The target, an esterase family protein from Paenibacillus: MNKWIQETVGGWTLHILLPPSYADGGRYPVVYVQDGGAVAKAGSNLLDHYYRTGRLPEVILVGIEPHNRNDDYTPWPLPALTASFSSFGGQGRTYLDTIITQLKPHVDSSYRTWADRANTGIMGCSLGGLISLYAATEFPHVFGKVGALSASMWYEGFLDYMTGQSWSDRSELKLYMYVGSLEGFYKQNIQAHMLDYTRAAVRAILAKGYPADRLNYVEEEGGTHDLLFFAKHFPEALEWLFT

Our starting minibinder, 69 residues long: GLDYFDFKPVIRYSLDLYMEKFKVSEEDRKELLEILDDYDEKTESYLSLLEKLRKAAKKINPDADLYWI

Here is the predicted structure of the unmutated complex.
């Protein structure tokens, strides 16, 4: 179960983890995980524990390494946060088109998957959470499950983008959103307002008619913007999304 | 479940990602890992540990965030 398969598909590096029972036959949901699946790899002992105790439905995890994270994980261009930080290129639509037209077809043909949207998830942390939310709103016919772990809701324009969408007709989507109460602990820019932006986004989609039973919103008191908290909540998100 | 969550391996994994991404020297890797190895949860808060790691990483690369944006 702990063996990650590495593949290169059209210049993209994939890290694939098959569920424990995969050798026994059957088909499985697929979850695409940003950042090459780092959140799952970092918390592999906890993920294994969930599987061994029967808490987690079995899924195929497909980590996708970005070519350029600031470009691939952003929906539109923005200036850099600081003078020494790279700007955001806003190539997220092109990145998601690649998943849909190249990576997902490869995975569905190479592995035993259920390919419909109810069995297709996309998840990530920070900017990876942002692009995962963007994917579900732009491609609801492909992704029916979204896990957004401390998504970068501070990204200028994104809150307005979400509030401008129709949410009352998205009952096919399940959405897990996690944020820590100390996301701004060491931030000195707009990122310090992560919690407020996340709360505003959740309130906005519910006010727009998104069914409350399709959303699991989790705040952790004391949670910072660190992989530790993302890895802690990753298997909880999978459990909720796929049960 | 959550009772089995050991944060030190997760922090170590995050350091390994950082050190590979920024091609951190052997000497600087040793410094970062010593900060984690010296951590005693009985005498130091987890947030203090993260702050020490961020300070050390920032000295190596001011653009580097030890953790994700």
């Amino acid at each position: 179960m702990n063996k990650w398969i590495q593949e290169t598909v059209g210049g993209w590096t994939l890290h694939i983890l098959l569920p424990p029972s995969y050798a026994d036959g059957g088909r499985y949901p697929v979850v695409y995980v940003q950042d090459g699946g780092a959140v799952a790899k970092a918390g592999s002992n906890l993920l294994d524990h969930y599987y061994r105790t029967g808490r987690l439905p079995e899924v195929i995890l497909v980590g996708i390494e970005p070519h350029n994270r600031n470009d691939d994980y952003t929906p539109w261009p923005l200036p850099a946060l600081t003078a020494s930080f790279s700007s955001f290129g806003g190539q997220g639509r092109t990145y998601l088109d690649t998943i849909i037209t190249q990576l997902k077809p490869h995975v569905d043909s190479s592995y035993r998957t259920w390919a419909d949207r109810a069995n297709t998830g996309i998840m990530g942390c920070s900017l990876g959470g942002l692009i995962s939310l963007y994917a579900a709103t732009e491609f609801p016919h492909v992704f029916g499950k979204v896990g957004a772990l401390s998504a970068s809701m501070w990204y200028e324009g994104f809150l307005d983008y979400m509030t401008g969408q129709s949410w009352s007709d998205r009952s096919e989507l399940k959405l897990y959103m996690y944020v820590g109460s100390l996301e701004g602990f060491y931030k000195q820019n707009i990122q310090a307002h992560m919690l407020d932006y996340t709360r505003a986004a959740v309130r906005a989609i519910l006010a727009k008619g998104y069914p409350a039973d399709r959303l699991n919103y989790v705040e952790e008191e004391g949670g910072t913007h660190d992989l530790l908290f993302f890895a802690k909540h990753f298997p909880e998100a999978l459990e909720w999304l796929f049960t | 479940g959550l009772d089995y969550f050991d944060f030190k391996p997760v922090i170590r994994y995050s350091l390994d990602l950082y050190m590979e991404k920024f091609k951190v020297s052997e000497e600087d890797r040793k410094e970062l890992l010593e900060i984690l190895d010296d951590y005693d949860e009985k005498t130091e808060s987890y947030l203090s540990l993260l702050e020490k790691l961020r300070k050390a990483a920032k000295k190596i690369n001011p653009d580097a965030d030890l953790y994700w944006i």

Let's get to know the site. The binder's F5, F7 and V10 gather around target L228, while its Y13 lies against target A38, K41, A42 and L227. Its third helix reaches target Y186, D226 and F229, and its tail runs toward target R69, S126 and L127. Every structure and binding verdict here comes from computation, not experiment. We compare each candidate with the best design so far, the baseline.

We begin with L2I+F5W, in the binder's opening loop. L2 grazes target Y50 and E236, and F5 rests on target L46, L228, A231 and K232. Once these mutations are made, the predicted interaction is about the same, so the baseline stays. I2 has no stable contact, and W5 keeps all its partners but K232. The larger ring seems to add little.

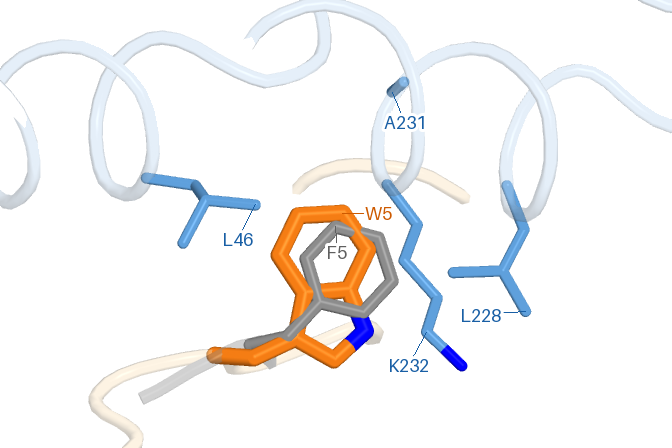
F5W beside target L46, L228, A231 and K232, with the old side chain gray, the new one orange and target residues blue. These views use one predicted model apiece and draw its polar contacts as dashes; the discussion ignores those that don't recur across predictions.

Next is L47A+Y67M. L47, in the third helix, brushes target L182 and T224, and Y67, in the tail, sits against target D226. Compared with the baseline, the pair produces looser predicted binding, and is dropped. The complex can't be modelled reliably, so we can't describe new contacts or divide the blame.

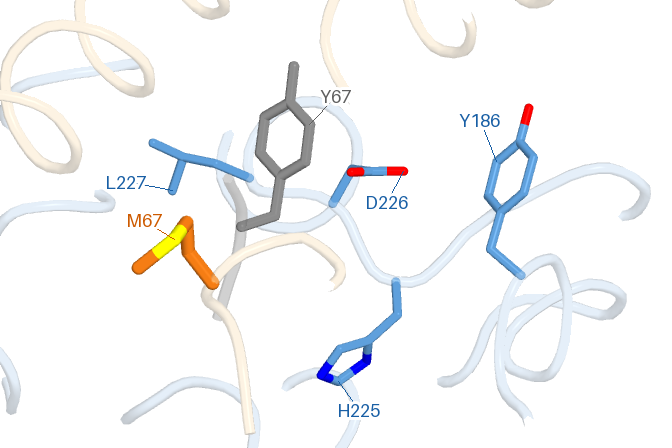
Y67M with target Y186, H225, D226 and L227.

Now L50F, at a third-helix leucine that only just reaches target T224 and D226. The prediction is that it makes a more potent binder, and this becomes the baseline. F50 lies against target Y186, D226 and L228, so the ring probably fills space that leucine leaves open.

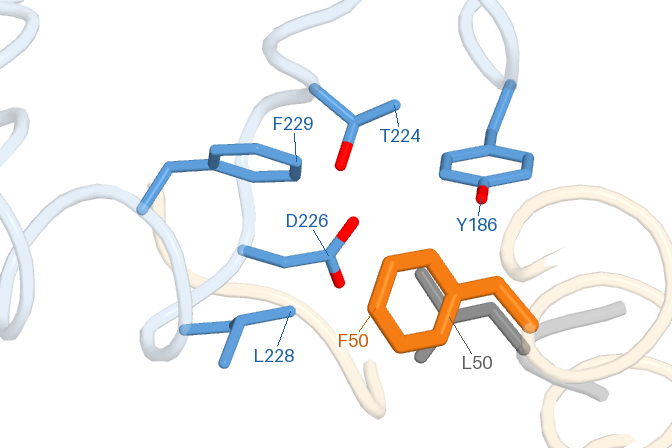
L50F among target Y186, T224, D226, L228 and F229.

W68R changes a tail tryptophan that contacts target D35, L227 and F230. The computed effect is a probable wash, and the baseline stands. R68 loses that packing and has a backbone hydrogen bond to target H225, which suggests the big ring is dispensable.

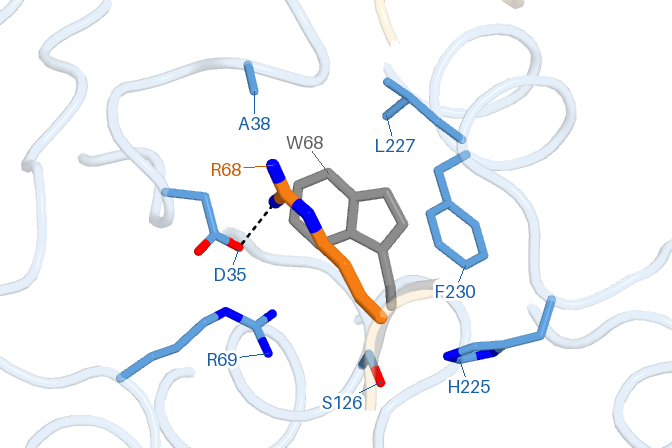
W68R with target D35, A38, R69, S126, H225, L227 and F230.

Take L47A alone, with the leucine now resting on target L182 and F185. It is worth a look because it impairs predicted binding, so we keep L47. Alanine only skims target L182, and is presumably too short to cover this hydrophobic patch.

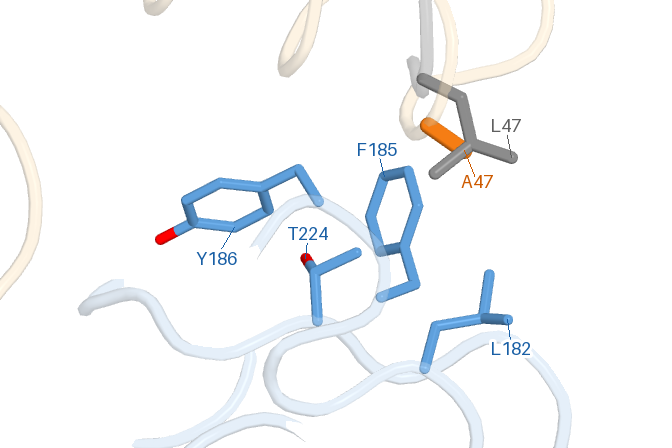
L47A near target L182, F185, Y186 and T224.

A64G alters a tail residue with no lasting target contact. In the modelling it outperforms the baseline, and is carried forward. Glycine makes no steady contact either, but binder D65 gains packing and a hydrogen bond with target Y186, and binder I11 meets target L228, while some other contacts go. A more flexible backbone may let the tail settle differently.

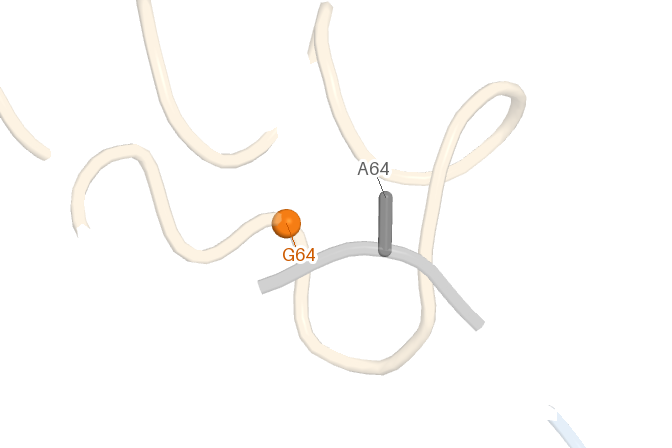
A64G, with the old binder laid onto the new pose and no target residue close enough to draw.

On to L17H+L66E. L17, in the first helix, lightly touches target A38 and L227, as the tail's L66 does target D226. With both mutations made, the predicted interaction is undermined, and neither is kept. H17 has no stable partner, and E66 hydrogen-bonds to target S126. The binder shifts, and its D65 lets go of target Y186. Losing either leucine could be responsible.

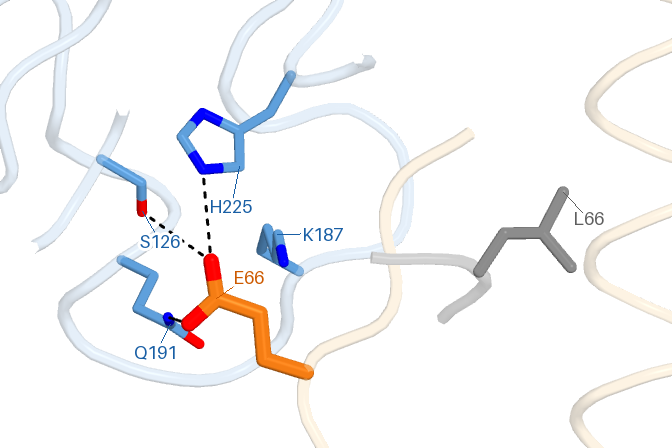
L66E with target S126, K187, Q191 and H225, the old binder laid onto the new pose.

L17M replaces that same leucine at the edge of target A38 and L227. It produces roughly equivalent computed binding, leaving the baseline unchanged. Methionine does settle against target A38, but binder D65 loses target Y186, so gains and losses may cancel.

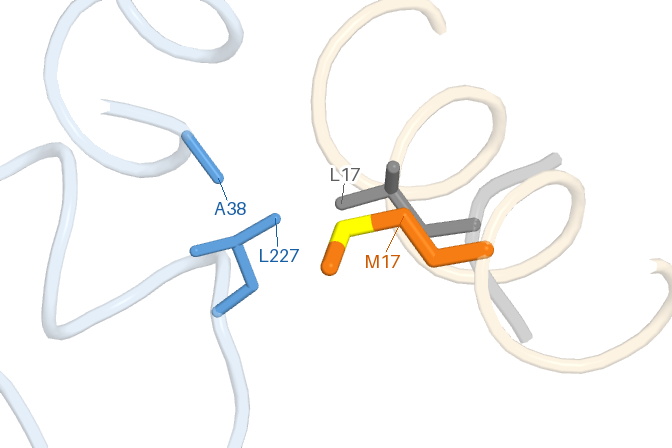
L17M beside target A38 and L227.

One helical turn away comes Y13I, where tyrosine spans target K41, A42 and L227. This is expected to render the binder far less potent, and Y13 stays. Isoleucine holds only target A42. A short, branched side chain apparently can't cover the surface that the ring does.

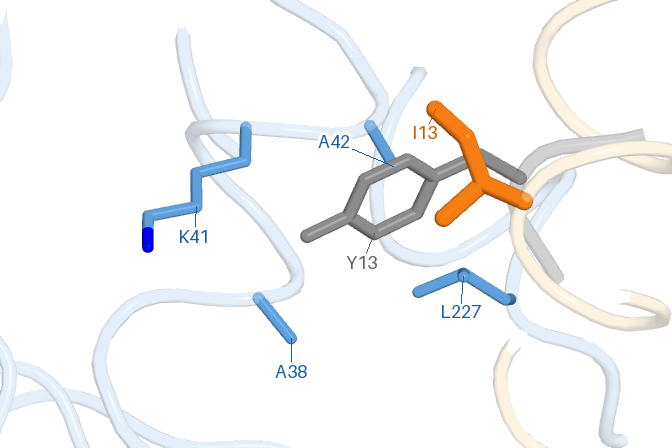
Y13I with target A38, K41, A42 and L227.

Back in the tail we have W68P, the tryptophan now leaning on target R69. The prediction is a probable improvement, and it joins the baseline. P68 nestles against target F85, and its backbone hydrogen-bonds to target Q191. Proline restricts the backbone, which may hold the tail in a shape that suits the site.

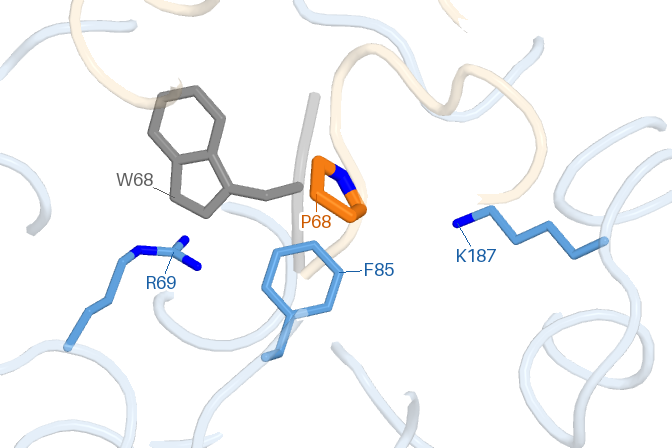
W68P among target R69, F85 and K187.

Consider L66K, at the leucine that grazes target D226. It deserves attention because it severely impairs predicted binding, and is discarded. Lysine finds no steady partner, and the pose moves. Binder R54 gains a salt bridge to target D226, but binder I11 and D65 lose their packing. Perhaps leucine helps position the tail in a way a charged residue can't.

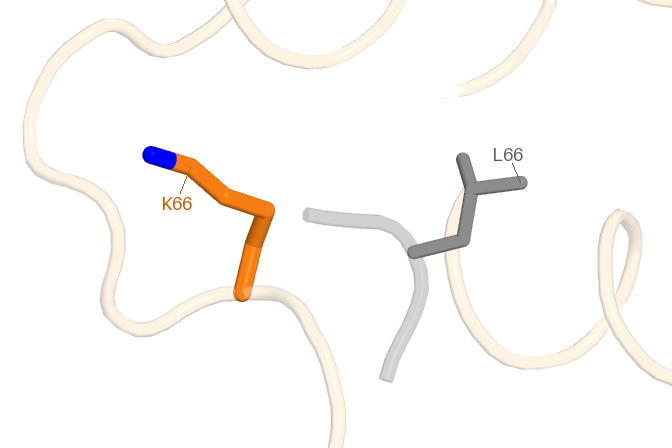
L66K, with the old binder laid onto the new pose and no target residue near enough to appear.

D63F replaces a tail aspartate that hydrogen-bonds to the backbone of target Q188. Against the baseline it gives looser modelled binding, so D63 remains. F63 contacts target T82, K187 and N189, but these are polar neighbors, and packing there probably doesn't repay the lost hydrogen bond.

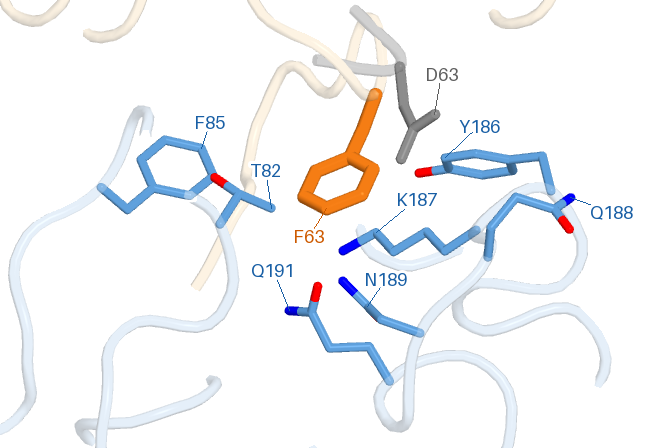
D63F with target T82, F85, Y186, K187, Q188, N189 and Q191.

Then F7P+E51K. F7, early in the first helix, sits on target L228, while E51, in the third, has no regular target contact. Together the mutations are predicted to make the binder more potent, and both enter the baseline. P7 hardly reaches target L228, while K51 lies against target F185, plausibly through its long hydrocarbon stem. We can't tell which mutation earns the gain.

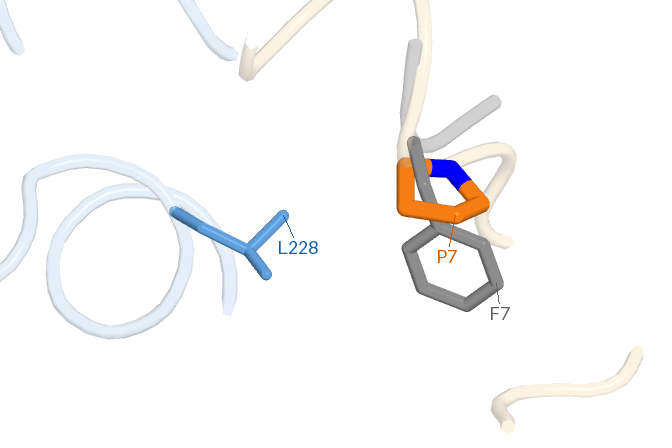
F7P beside target L228.

In D65N+Y67F, the old aspartate hydrogen-bonds to target Y186 and forms a salt bridge with target K187, and the tyrosine contacts target S126, H225, L227 and F230. Computed binding comes out about even, so the baseline holds. N65 hydrogen-bonds to both of the aspartate's partners, and F67 trades target H225 for C125. These similar side chains seem to do similar jobs.

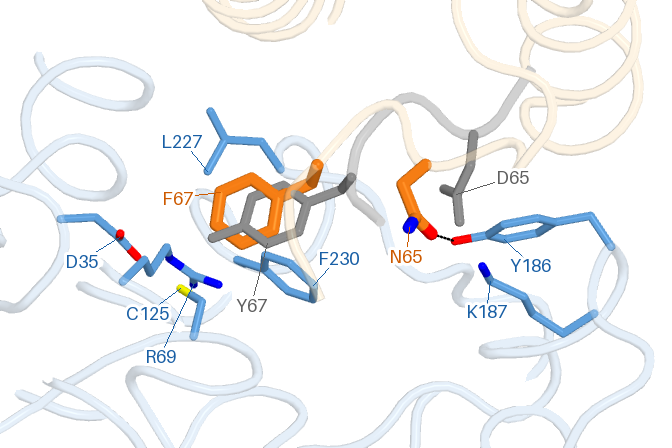
D65N+Y67F with target D35, R69, C125, Y186, K187, L227 and F230.

L66F returns us to the leucine skirting target D226. This candidate falls far below the baseline in predicted binding, and is set aside. F66 also only brushes that aspartate, so its own contacts don't explain the drop. Binder D65 and I69 lose hydrogen bonds to target Y186 and L127, respectively, hinting that the tail depends on leucine's shape as well as its hydrophobicity.

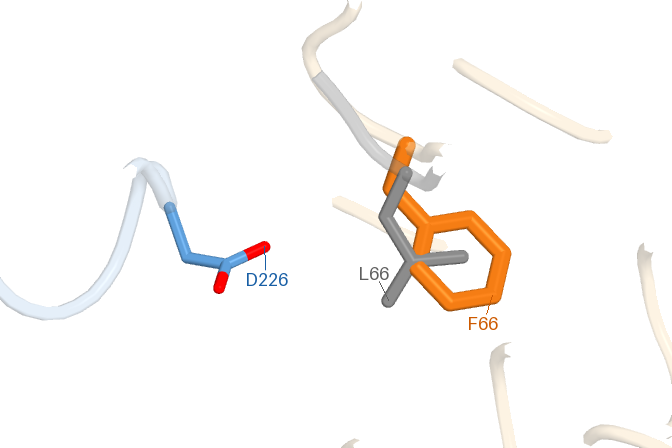
L66F beside target D226.

The best design carries F7P+L50F+E51K+A64G+W68P. Its interface is confidently modelled, and it is predicted to bind far better than the start. Its sequence: GLDYFDPKPVIRYSLDLYMEKFKVSEEDRKELLEILDDYDEKTESYLSLFKKLRKAAKKINPDGDLYPI

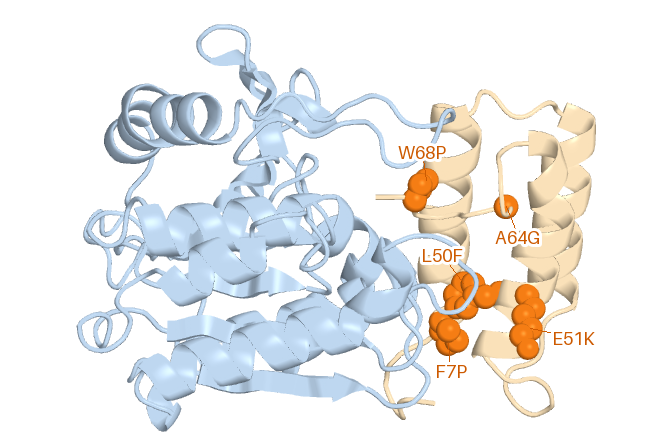
The whole final complex, with the target pale blue, the binder pale orange and side chains that differ from the start as orange spheres.

So what does this target want? The predictions favor hydrophobic cover around target L228, supplied by binder F5, V10, I11, Y46 and F50. They favor tyrosine at binder position 13, across target A38, K41 and A42, and leucine at binder position 47, against target L182 and F185. Binder P7 and K51 are supported only as a pair.

In the binder's tail, they favor aspartate at 63, glycine at 64, leucine at 66 and proline at 68. Those accompany a hydrogen-bonding side chain at 65, an aromatic ring at 67, and the backbone of I69 bonded to target R69, S126 and L127. They argue against shrinking binder positions 13 or 47, putting phenylalanine at 63, or giving 66 a charge or a ring, even though that leucine scarcely meets the target.